Minibinder design against citrate lyase acyl carrier protein

The target is the acyl carrier protein of bacterial citrate lyase.

Target sequence: MKIAHPAFAGTLESSDLQVRIEPNNDGGIELVLDSTVEQQFGHAIRQVVLHTLDAMQVRDALVTIEDKGALDCVIRARVQAAVMRACDVQNIEWSQLS

The site centres on a target helix running from Cys73 to Arg85. Leu71 and a stretch from Glu13 to Asp16 lie toward one end, and Gln90, Ile92 and Trp94 toward the other. The starting design is a 63-residue minibinder that meets this surface with its first two helices and nearby loops.

Starting binder sequence: MKKEDAEFYLKKYKNDFRREGISSEKALEKVREAAFDIFDEFEDDDDFSREELEELFNRIFGR

Structure prediction before any mutation:
């Protein structure tokens, strides 16, 4: 999927995260993470985000995340929502979102 | 969005949630909000109502 414009998903509430995704004209994935649990779980959070983007075939994006201790499944869902908004997708192959 | 597709997504999502081993009410509330955020993008094409979606979520997540 190709990121066409900036988009957001999520909240800054406890156990949630806010995802901003936008085009990256320099190419590749650039991920900026600010998490209240970064010291213990920063690597795991980054892996969930990168794997979610790869599963959606996102090749180029600037992703900014503020995490307040979200579960991995919540991280995945918020990244998926942000990507869908940024691509203006009308048809999703739902069986492939995992 | 077709009801079958929403059910498929929610069942996979519930399995992911269960594997994390956390059952706090706050965590479950965020799981619900995040899933519904996705479904809101396709609301105009739904073959089911919002009430049916909420019932489906509650059934799958055991509420």
């Amino acid at each position: 999927m190709k990121i066409a414009h900036p988009a957001f998903a999520g909240t800054l509430e406890s156990s949630d995260l806010q995802v901003r995704i936008e085009p990256n004209n320099d190419g590749g994935i650039e991920l900026v993470l600010d998490s209240t649990v970064e010291q213990q779980f920063g690597h795991a959070i980054r892996q969930v985000v990168l794997h979610t983007l790869d599963a959606m075939q996102v090749r180029d994006a600037l992703v900014t995340i503020e995490d307040k201790g979200a579960l991995d499944c919540v991280i995945r869902a918020r990244v998926q929502a942000a990507v869908m908004r940024a691509c203006d997708v009308q048809n999703i192959e739902w069986s492939q979102l995992s | 969005m077709k009801k079958e597709d929403a059910e498929f997504y929610l069942k996979k999502y519930k399995n992911d949630f269960r594997r994390e081993g956390i059952s706090s009410e706050k965590a479950l509330e965020k799981v619900r909000e995040a899933a519904f955020d996705i479904f809101d993008e396709f609301e105009d094409d739904d073959d089911f109502s919002r009430e049916e979606l909420e019932e489906l979520f509650n059934r799958i997540f055991g509420r």

All structures and binding effects here are computational predictions that experiments have yet to confirm. Each mutant is made from, and compared with, the running best, which is initially the starting design.

1. D37E lengthens binder Asp37, in helix 2, which forms salt bridges with target Arg78 and Arg85. If this replacement is made, the binder is predicted to bind worse, and it is dropped. Glu37 keeps the bridge to Arg85, but Arg78 pairs with binder Glu33 instead, and helix 1 loses some packing on target Leu71 and Cys73. The shorter acid probably fits better between the arginines.

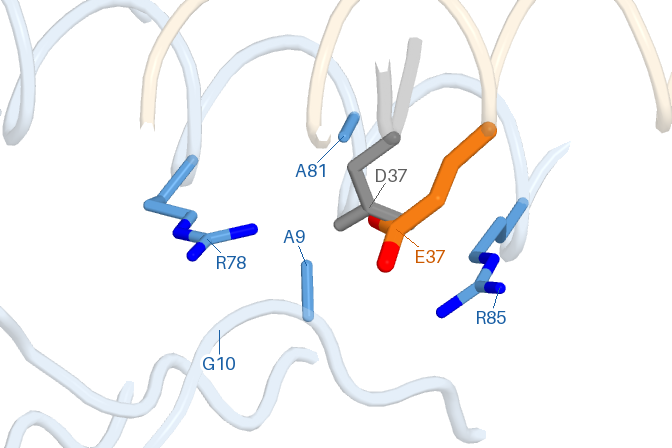
D37E near target Arg78, Ala81 and Arg85, with the old side chain gray, the new one orange and target residues blue. These views use one predicted model apiece and draw its polar contacts as dashes; some don't hold up in repeat predictions, and the text doesn't count them.

2. D5L and E20F alter helix 1, where binder Asp5 rests on target Trp94, and binder Glu20 lies against target Leu71 and Asp72 and hydrogen-bonds to the backbone of Asp72 and Cys73. The predicted outcome is a decline in binding, so neither is kept. Leu5 still meets Trp94, while Phe20 only grazes Leu71 and loses the hydrogen bonds. The ring may suit this spot poorly, but the two effects cannot be separated.

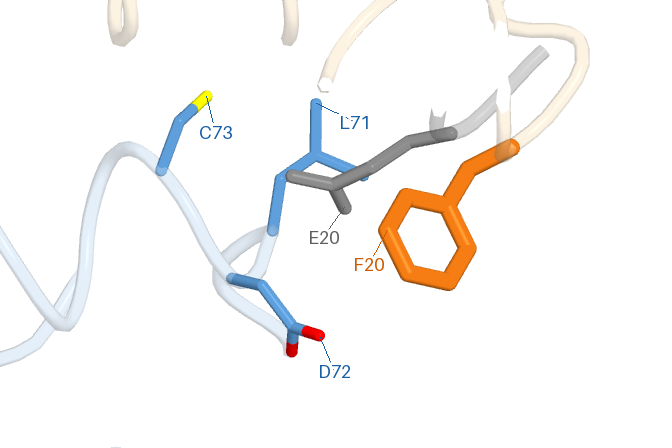
E20F beside target Leu71, Asp72 and Cys73.

3. E41A and F42K change the end of helix 2 and the following loop. Binder Glu41 forms a salt bridge with target Arg85, and binder Phe42 contacts target Met84, Gln90, Ile92 and Trp94. The mutant is classed as affinity-enhancing in the prediction and becomes the running best. Ala41 sits against target Ala81, Met84 and Arg85, Lys42 retains only Trp94, and binder Ala41 and Glu43 gain backbone hydrogen bonds to Gln90. Shedding bulk may let this segment settle closer, though neither replacement is tested alone.

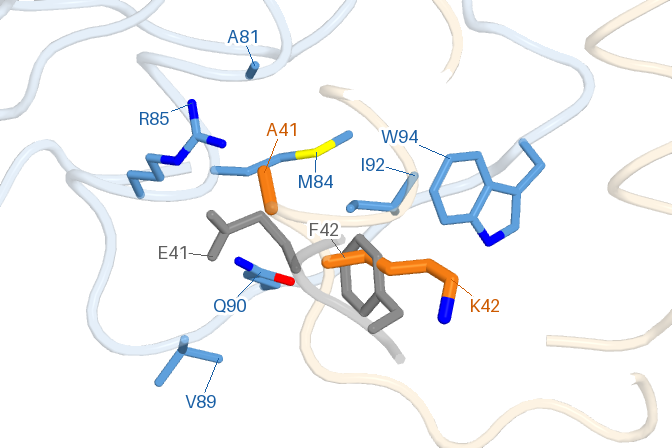
E41A and F42K with target Ala81, Met84, Arg85, Gln90, Ile92 and Trp94.

4. K12H replaces binder Lys12, in helix 1, which touches target Ser98 and hydrogen-bonds to the backbone of target Ser95. Predicted binding stays put, and the running best is unchanged. His12 keeps the Ser98 contact without the hydrogen bond, suggesting that this bond to the target's tail contributes little.

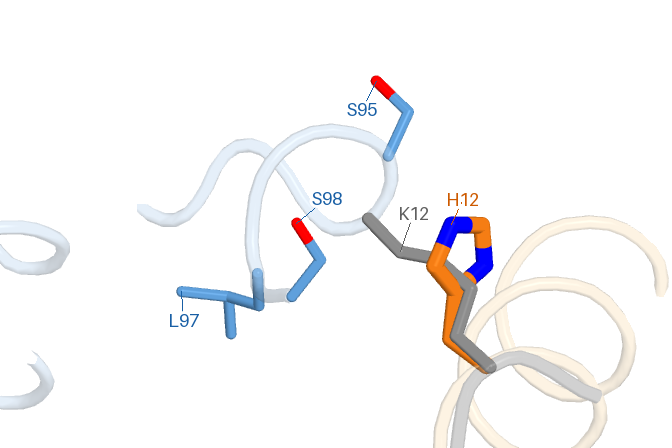
K12H near target Ser95, Leu97 and Ser98.

5. Y13Q, K30Q and K42Q introduce three glutamines. Binder Tyr13, in helix 1, lies on target Cys73 and Ala77, and binder Lys42 on target Trp94. Binder Lys30, in helix 2, forms salt bridges with target Glu13 and Asp16 and hydrogen-bonds to Thr11, but is also near the positive Arg78. Once these replacements are made, the modelled interaction is strengthened, and all three are carried forward. Gln13 hydrogen-bonds to the Cys73 backbone, Gln30 to Glu13 and the backbone of target Ser14, and Gln42 reaches target Met84 as well as Trp94. A neutral amide at position 30 may keep polar contacts while avoiding repulsion from Arg78, but the credit belongs to the set.

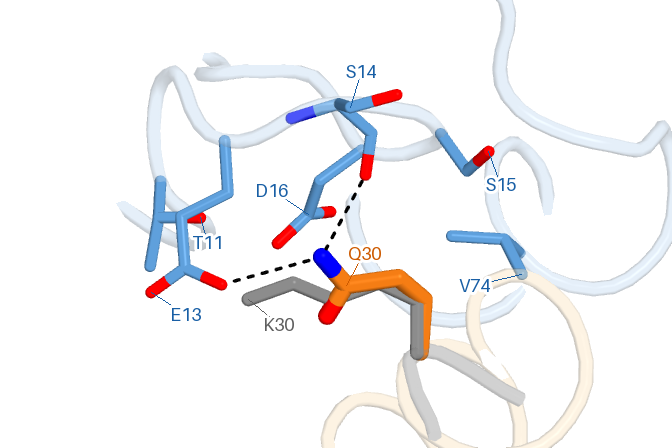
K30Q beside target Thr11, Glu13, Ser14, Ser15 and Asp16.

6. D5F puts an aromatic ring in place of binder Asp5, which rests on target Trp94. Following this replacement, the target is expected to be bound worse than by the running best, which stands. Phe5 touches Trp94, but binder Met1 no longer does, and binder Gln13 loses its hydrogen bond to target Cys73. Despite some new contacts around Cys73, the ring may shift helix 1 unfavorably.

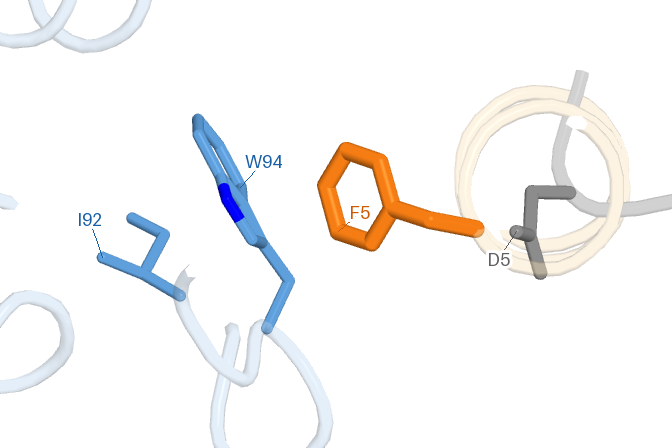
D5F near target Ile92 and Trp94.

7. N is asparagine in the replacement I38N, which targets binder Ile38, in helix 2, a residue nestled among target Ala77, Gln80, Ala81, Met84 and Trp94. If it is made, the binder is predicted to bind worse, and Ile38 stays. Asn38 hydrogen-bonds to Gln80 and the Ala77 backbone but gives up the nonpolar packing. Those bonds probably cannot repay the cost of removing an amide from water in a largely hydrophobic patch.

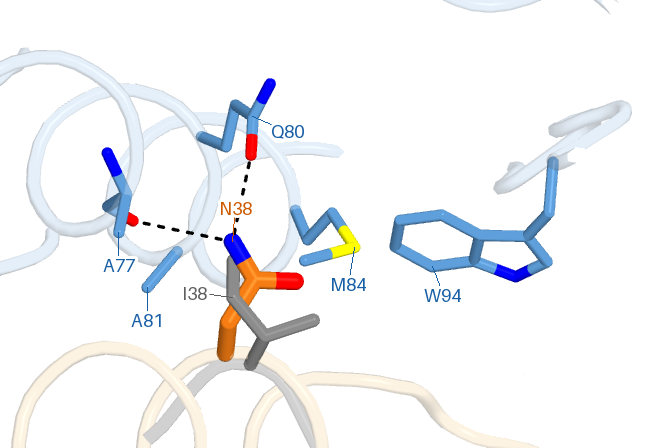
I38N among target Ala77, Gln80, Ala81, Met84 and Trp94.

8. E33D, A41L and Q42Y are made together. Binder Glu33, in helix 2, only brushes target Arg78. Binder Ala41 contacts target Ala81, Met84 and Arg85, with a backbone hydrogen bond to Gln90, and binder Gln42 lies on Met84 and Trp94. The computed outcome is a decline in binding, and the mutant is set aside. Asp33 remains marginal, Leu41 keeps the packing and Tyr42 adds target Ile92, but binder residues 41 and 43 lose their bonds to Gln90. The larger side chains may hold the loop away.

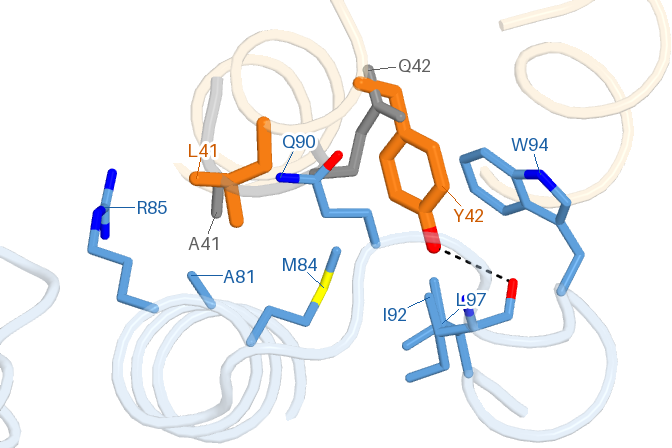
A41L and Q42Y with target Ala81, Met84, Arg85, Gln90, Ile92 and Trp94.

9. I38M swaps branched binder Ile38, which contacts target Ala77, Gln80, Ala81, Met84 and Trp94, for a flexible, unbranched residue. The predicted classification is affinity-neutral, so the running best remains. Met38 touches only Met84 and Trp94, and binder Phe8 and Tyr9 lose contact with Trp94. Nonpolar character may matter more here than the extent of contact.

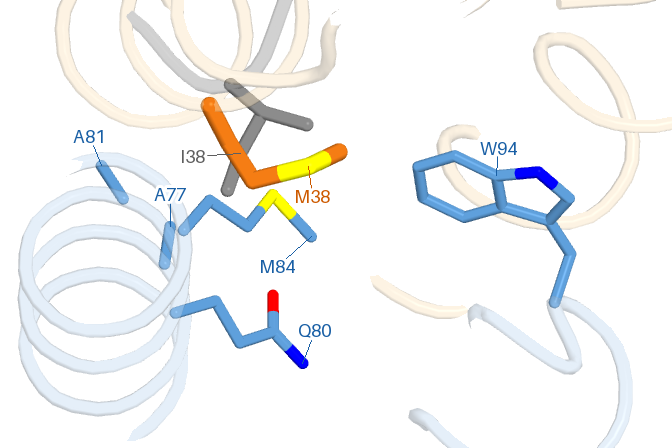
I38M among target Ala77, Gln80, Ala81, Met84 and Trp94.

10. K12I, A27L and Q42G span both helices and the loop after them. Binder Lys12 touches target Ser98 and is near the like-charged Arg76, binder Ala27 skims target Ser15 and Leu71, and binder Gln42 lies on target Met84 and Trp94. Predicted binding goes down sharply, and the mutant is discarded. The complex cannot be modelled reliably, so contacts offer no explanation. Crowding at position 27 and a loosened loop at Gly42 are both possibilities.

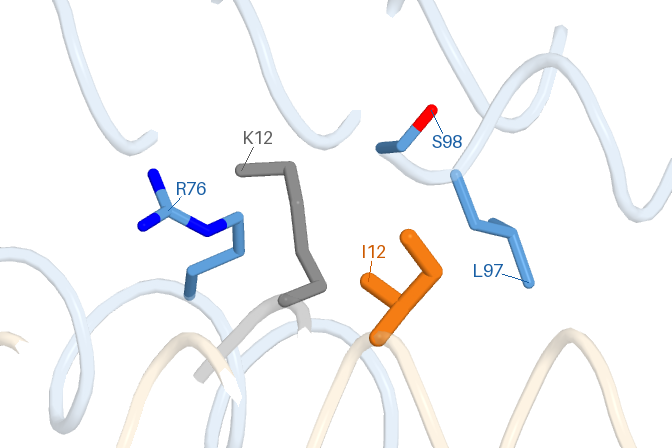
K12I near target Arg76, Leu97 and Ser98.

11. Q30M and A34I change neighbouring turns of helix 2. Binder Gln30 hydrogen-bonds to target Glu13 and the Ser14 backbone and touches Ser15 and Asp16, while binder Ala34 sits against target Val74 and Arg78. Once both are made, the modelled interaction is severely undermined, and neither is kept. No dependable binding arrangement emerges. Methionine cannot reproduce the amide's hydrogen bonds, and isoleucine may be too large for position 34, but either or both could be responsible.

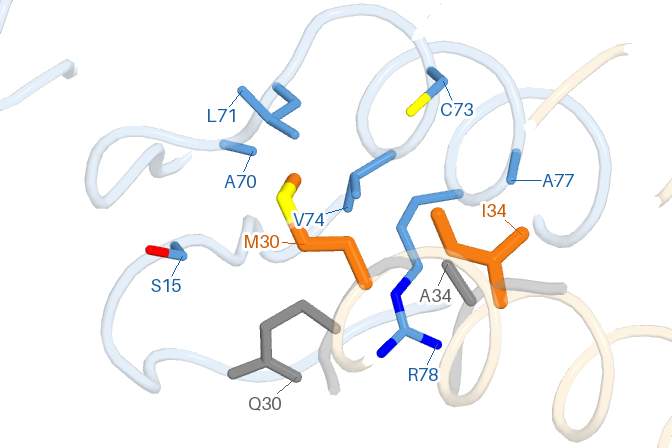
Q30M and A34I, overlaid on the earlier design's pose, near target Ser15, Leu71, Val74, Ala77 and Arg78.

12. A27F enlarges binder Ala27, in helix 2, which makes only glancing contact with target Ser15 and Leu71. Following this replacement, the target is predicted to be bound worse than by the running best, and alanine is retained. Phe27 presses on both residues, but binder Val31 loses its contact with target Val74. The ring may prop the helix away from the surface.

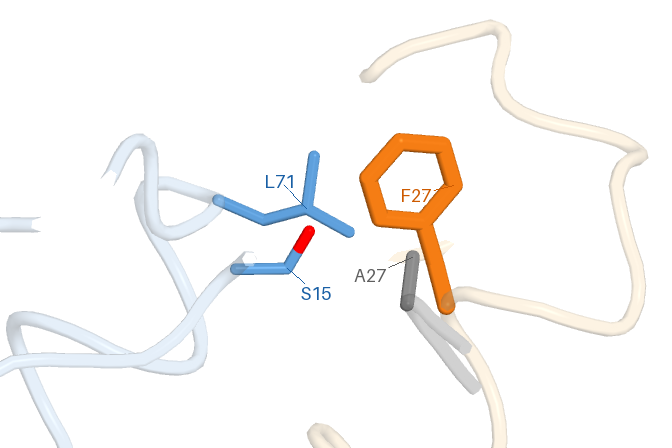
A27F beside target Ser15 and Leu71.

13. E20R, V31H and D37L are combined. Binder Glu20 touches target Leu71 and Asp72 and hydrogen-bonds to the backbone of Asp72 and Cys73. Binder Val31 rests on target Val74, and binder Asp37 pairs with target Arg78 and Arg85. If all three are made, the binder is expected to bind far worse, and they are dropped. Its placement is too uncertain for contacts to be read. Leucine cannot form the salt bridges of Asp37, a plausible cost, though no single replacement can be blamed.

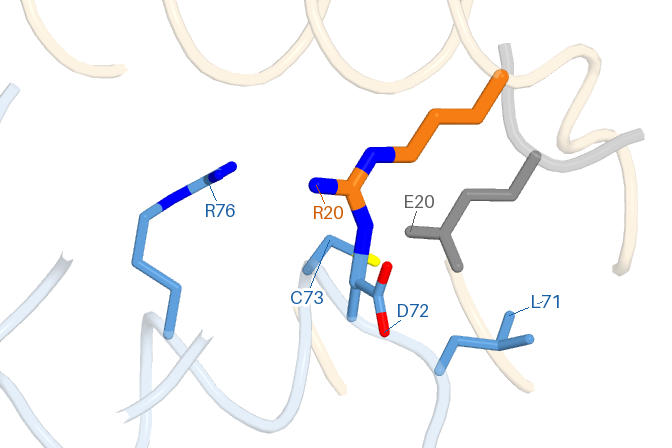
E20R near target Leu71, Asp72, Cys73 and Arg76.

14. E33D, this time alone, shortens binder Glu33, which lies at the edge of contact with target Arg78. The predicted outcome is essentially no change in binding, and Glu33 stays. Asp33 is just as peripheral. This suggests that the decline in mutant 8 comes from A41L, Q42Y or both.

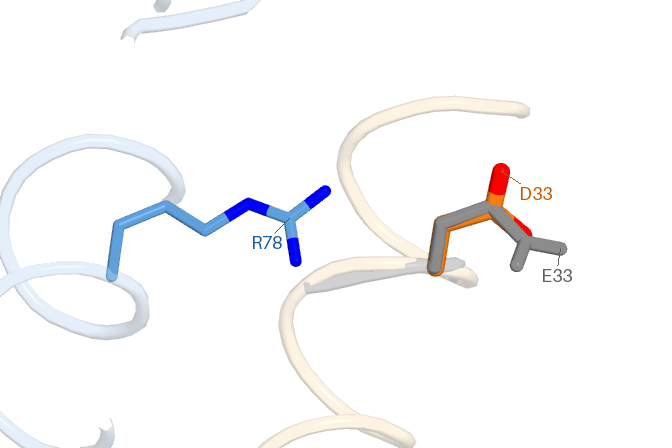
E33D beside target Arg78.

15. Y9V replaces binder Tyr9, in helix 1, which lies against target Gln80 and Trp94 and hydrogen-bonds to Gln80. The mutant is classed as affinity-reducing in the prediction and is not kept. Valine still touches Trp94 but loses Gln80 entirely. Tyrosine probably suits this spot because it offers a ring for packing and a hydroxyl that reaches the glutamine.

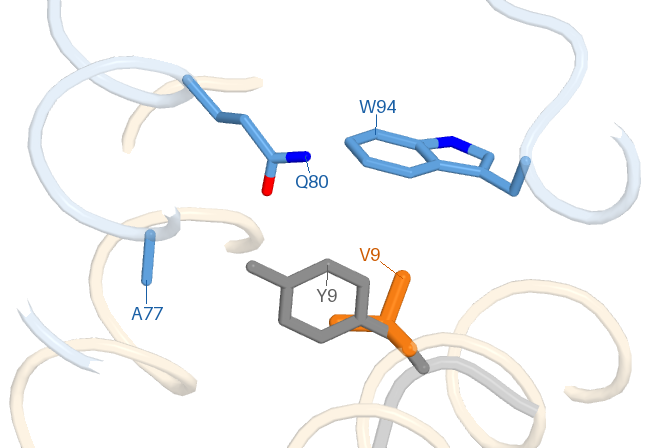
Y9V near target Ala77, Gln80 and Trp94.

16. Y9L and Q42V place aliphatic side chains at binder Tyr9, which engages target Gln80 and Trp94, and binder Gln42, which lies on target Met84 and Trp94. Predicted binding goes down, leaving the running best in place. Leu9 keeps only Trp94, Val42 has just faint contact with Met84, Gln90 and Trp94, and binder Ala41 loses Met84. The loss of Gln80 echoes mutant 15, although Q42V may also contribute.

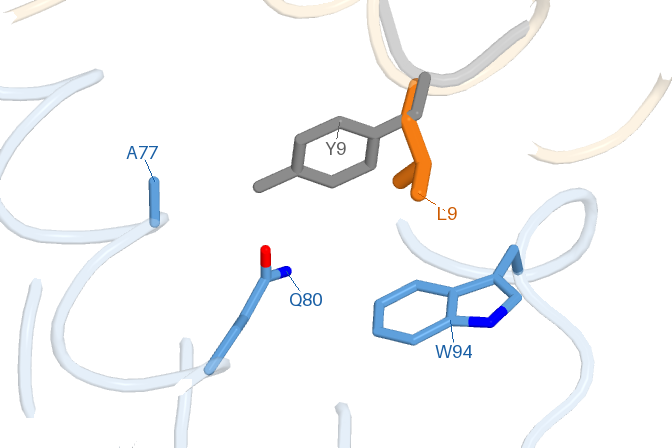
Y9L near target Ala77, Gln80 and Trp94.

17. E20S shortens and neutralizes binder Glu20, which touches target Leu71 and hydrogen-bonds to the backbone of Asp72 and Cys73, but sits close to the negative charge of Asp72. Once it is made, the modelled interaction is strengthened, and the mutant becomes the running best. Ser20 keeps only Leu71, while binder Asp16 gains contact with Cys73. Relief of repulsion probably outweighs the lost hydrogen bonds. Small size may also matter, since the mutants carrying phenylalanine or arginine here fare worse, albeit with other replacements present.

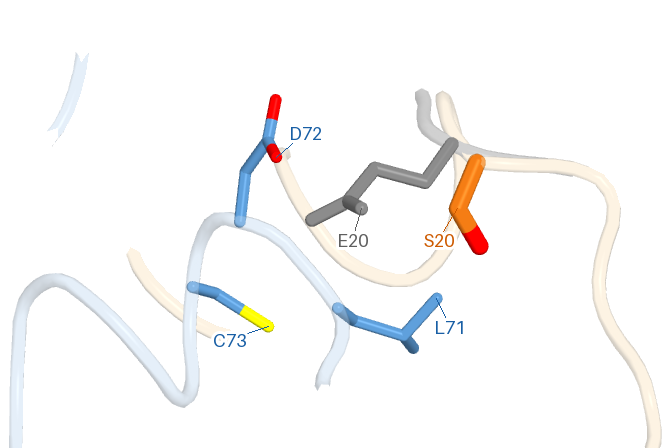
E20S beside target Leu71, Asp72 and Cys73.

18. I38V trims a carbon from binder Ile38, which contacts target Ala77, Gln80, Ala81, Met84 and Trp94. Following this replacement, the target is predicted to be bound better than by the running best, and it is kept. Val38 retains Ala77, Met84 and Trp94. The contacts alone do not explain the gain, but a compact nonpolar residue may fit more comfortably, consistent with methionine being neutral and asparagine unfavorable.

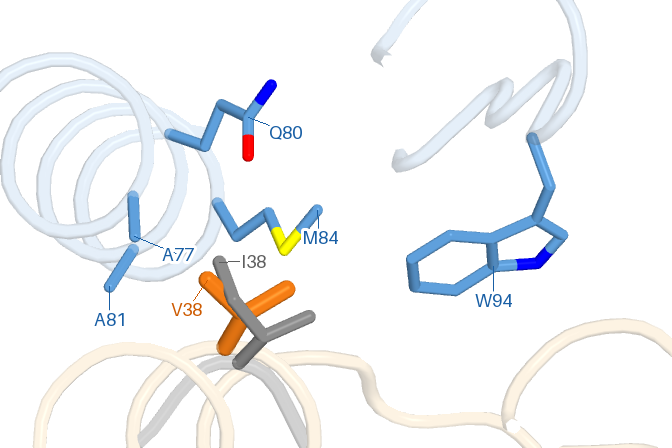
I38V among target Ala77, Gln80, Ala81, Met84 and Trp94.

The overall best is mutant 18, which differs from the start by Y13Q, E20S, K30Q, I38V, E41A and F42Q. Its interface is modelled with confidence, and it is predicted to bind far better than the starting design.

Final binder sequence: MKKEDAEFYLKKQKNDFRRSGISSEKALEQVREAAFDVFDAQEDDDDFSREELEELFNRIFGR

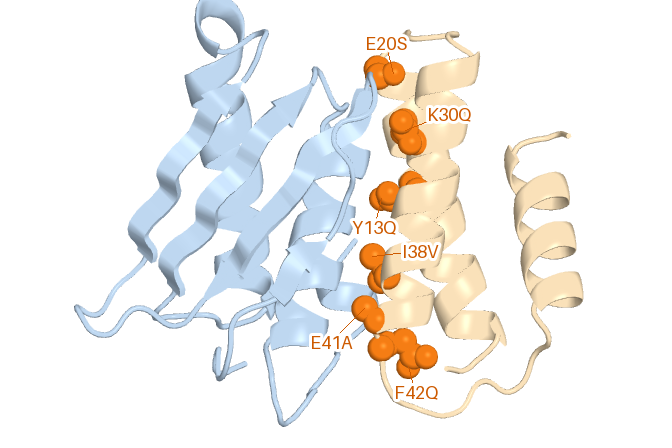
The final complex, with the target pale blue, the binder pale orange and the side chains that differ from the start as orange spheres.

Against this target, the predictions favor close fit and matched polarity over added bulk. The hydrophobic patch of target Ala77, Met84 and Trp94 is best met by a compact nonpolar residue, valine, at binder position 38. Binder Tyr9 links target Trp94 to Gln80, and binder Asp37 supplies a short acid between target Arg78 and Arg85. Near target Leu71 and Asp72, a small, uncharged serine is favored at binder position 20.

With support only from combined replacements, the predictions also favor alanine at binder position 41, where the backbone approaches target Gln90, and glutamine at positions 13, 30 and 42, facing target Cys73, Glu13 and Trp94 respectively. Binder positions 12 and 33 tolerate the single replacements tried.

The predictions argue against a polar residue at binder position 38, a longer acid at 37, small aliphatic residues at 9, a negative charge at 20 and phenylalanine at 5 or 27. More tentatively, they disfavor bulky residues at 20, 41 and 42, and larger hydrophobic residues at 30 and 34 together.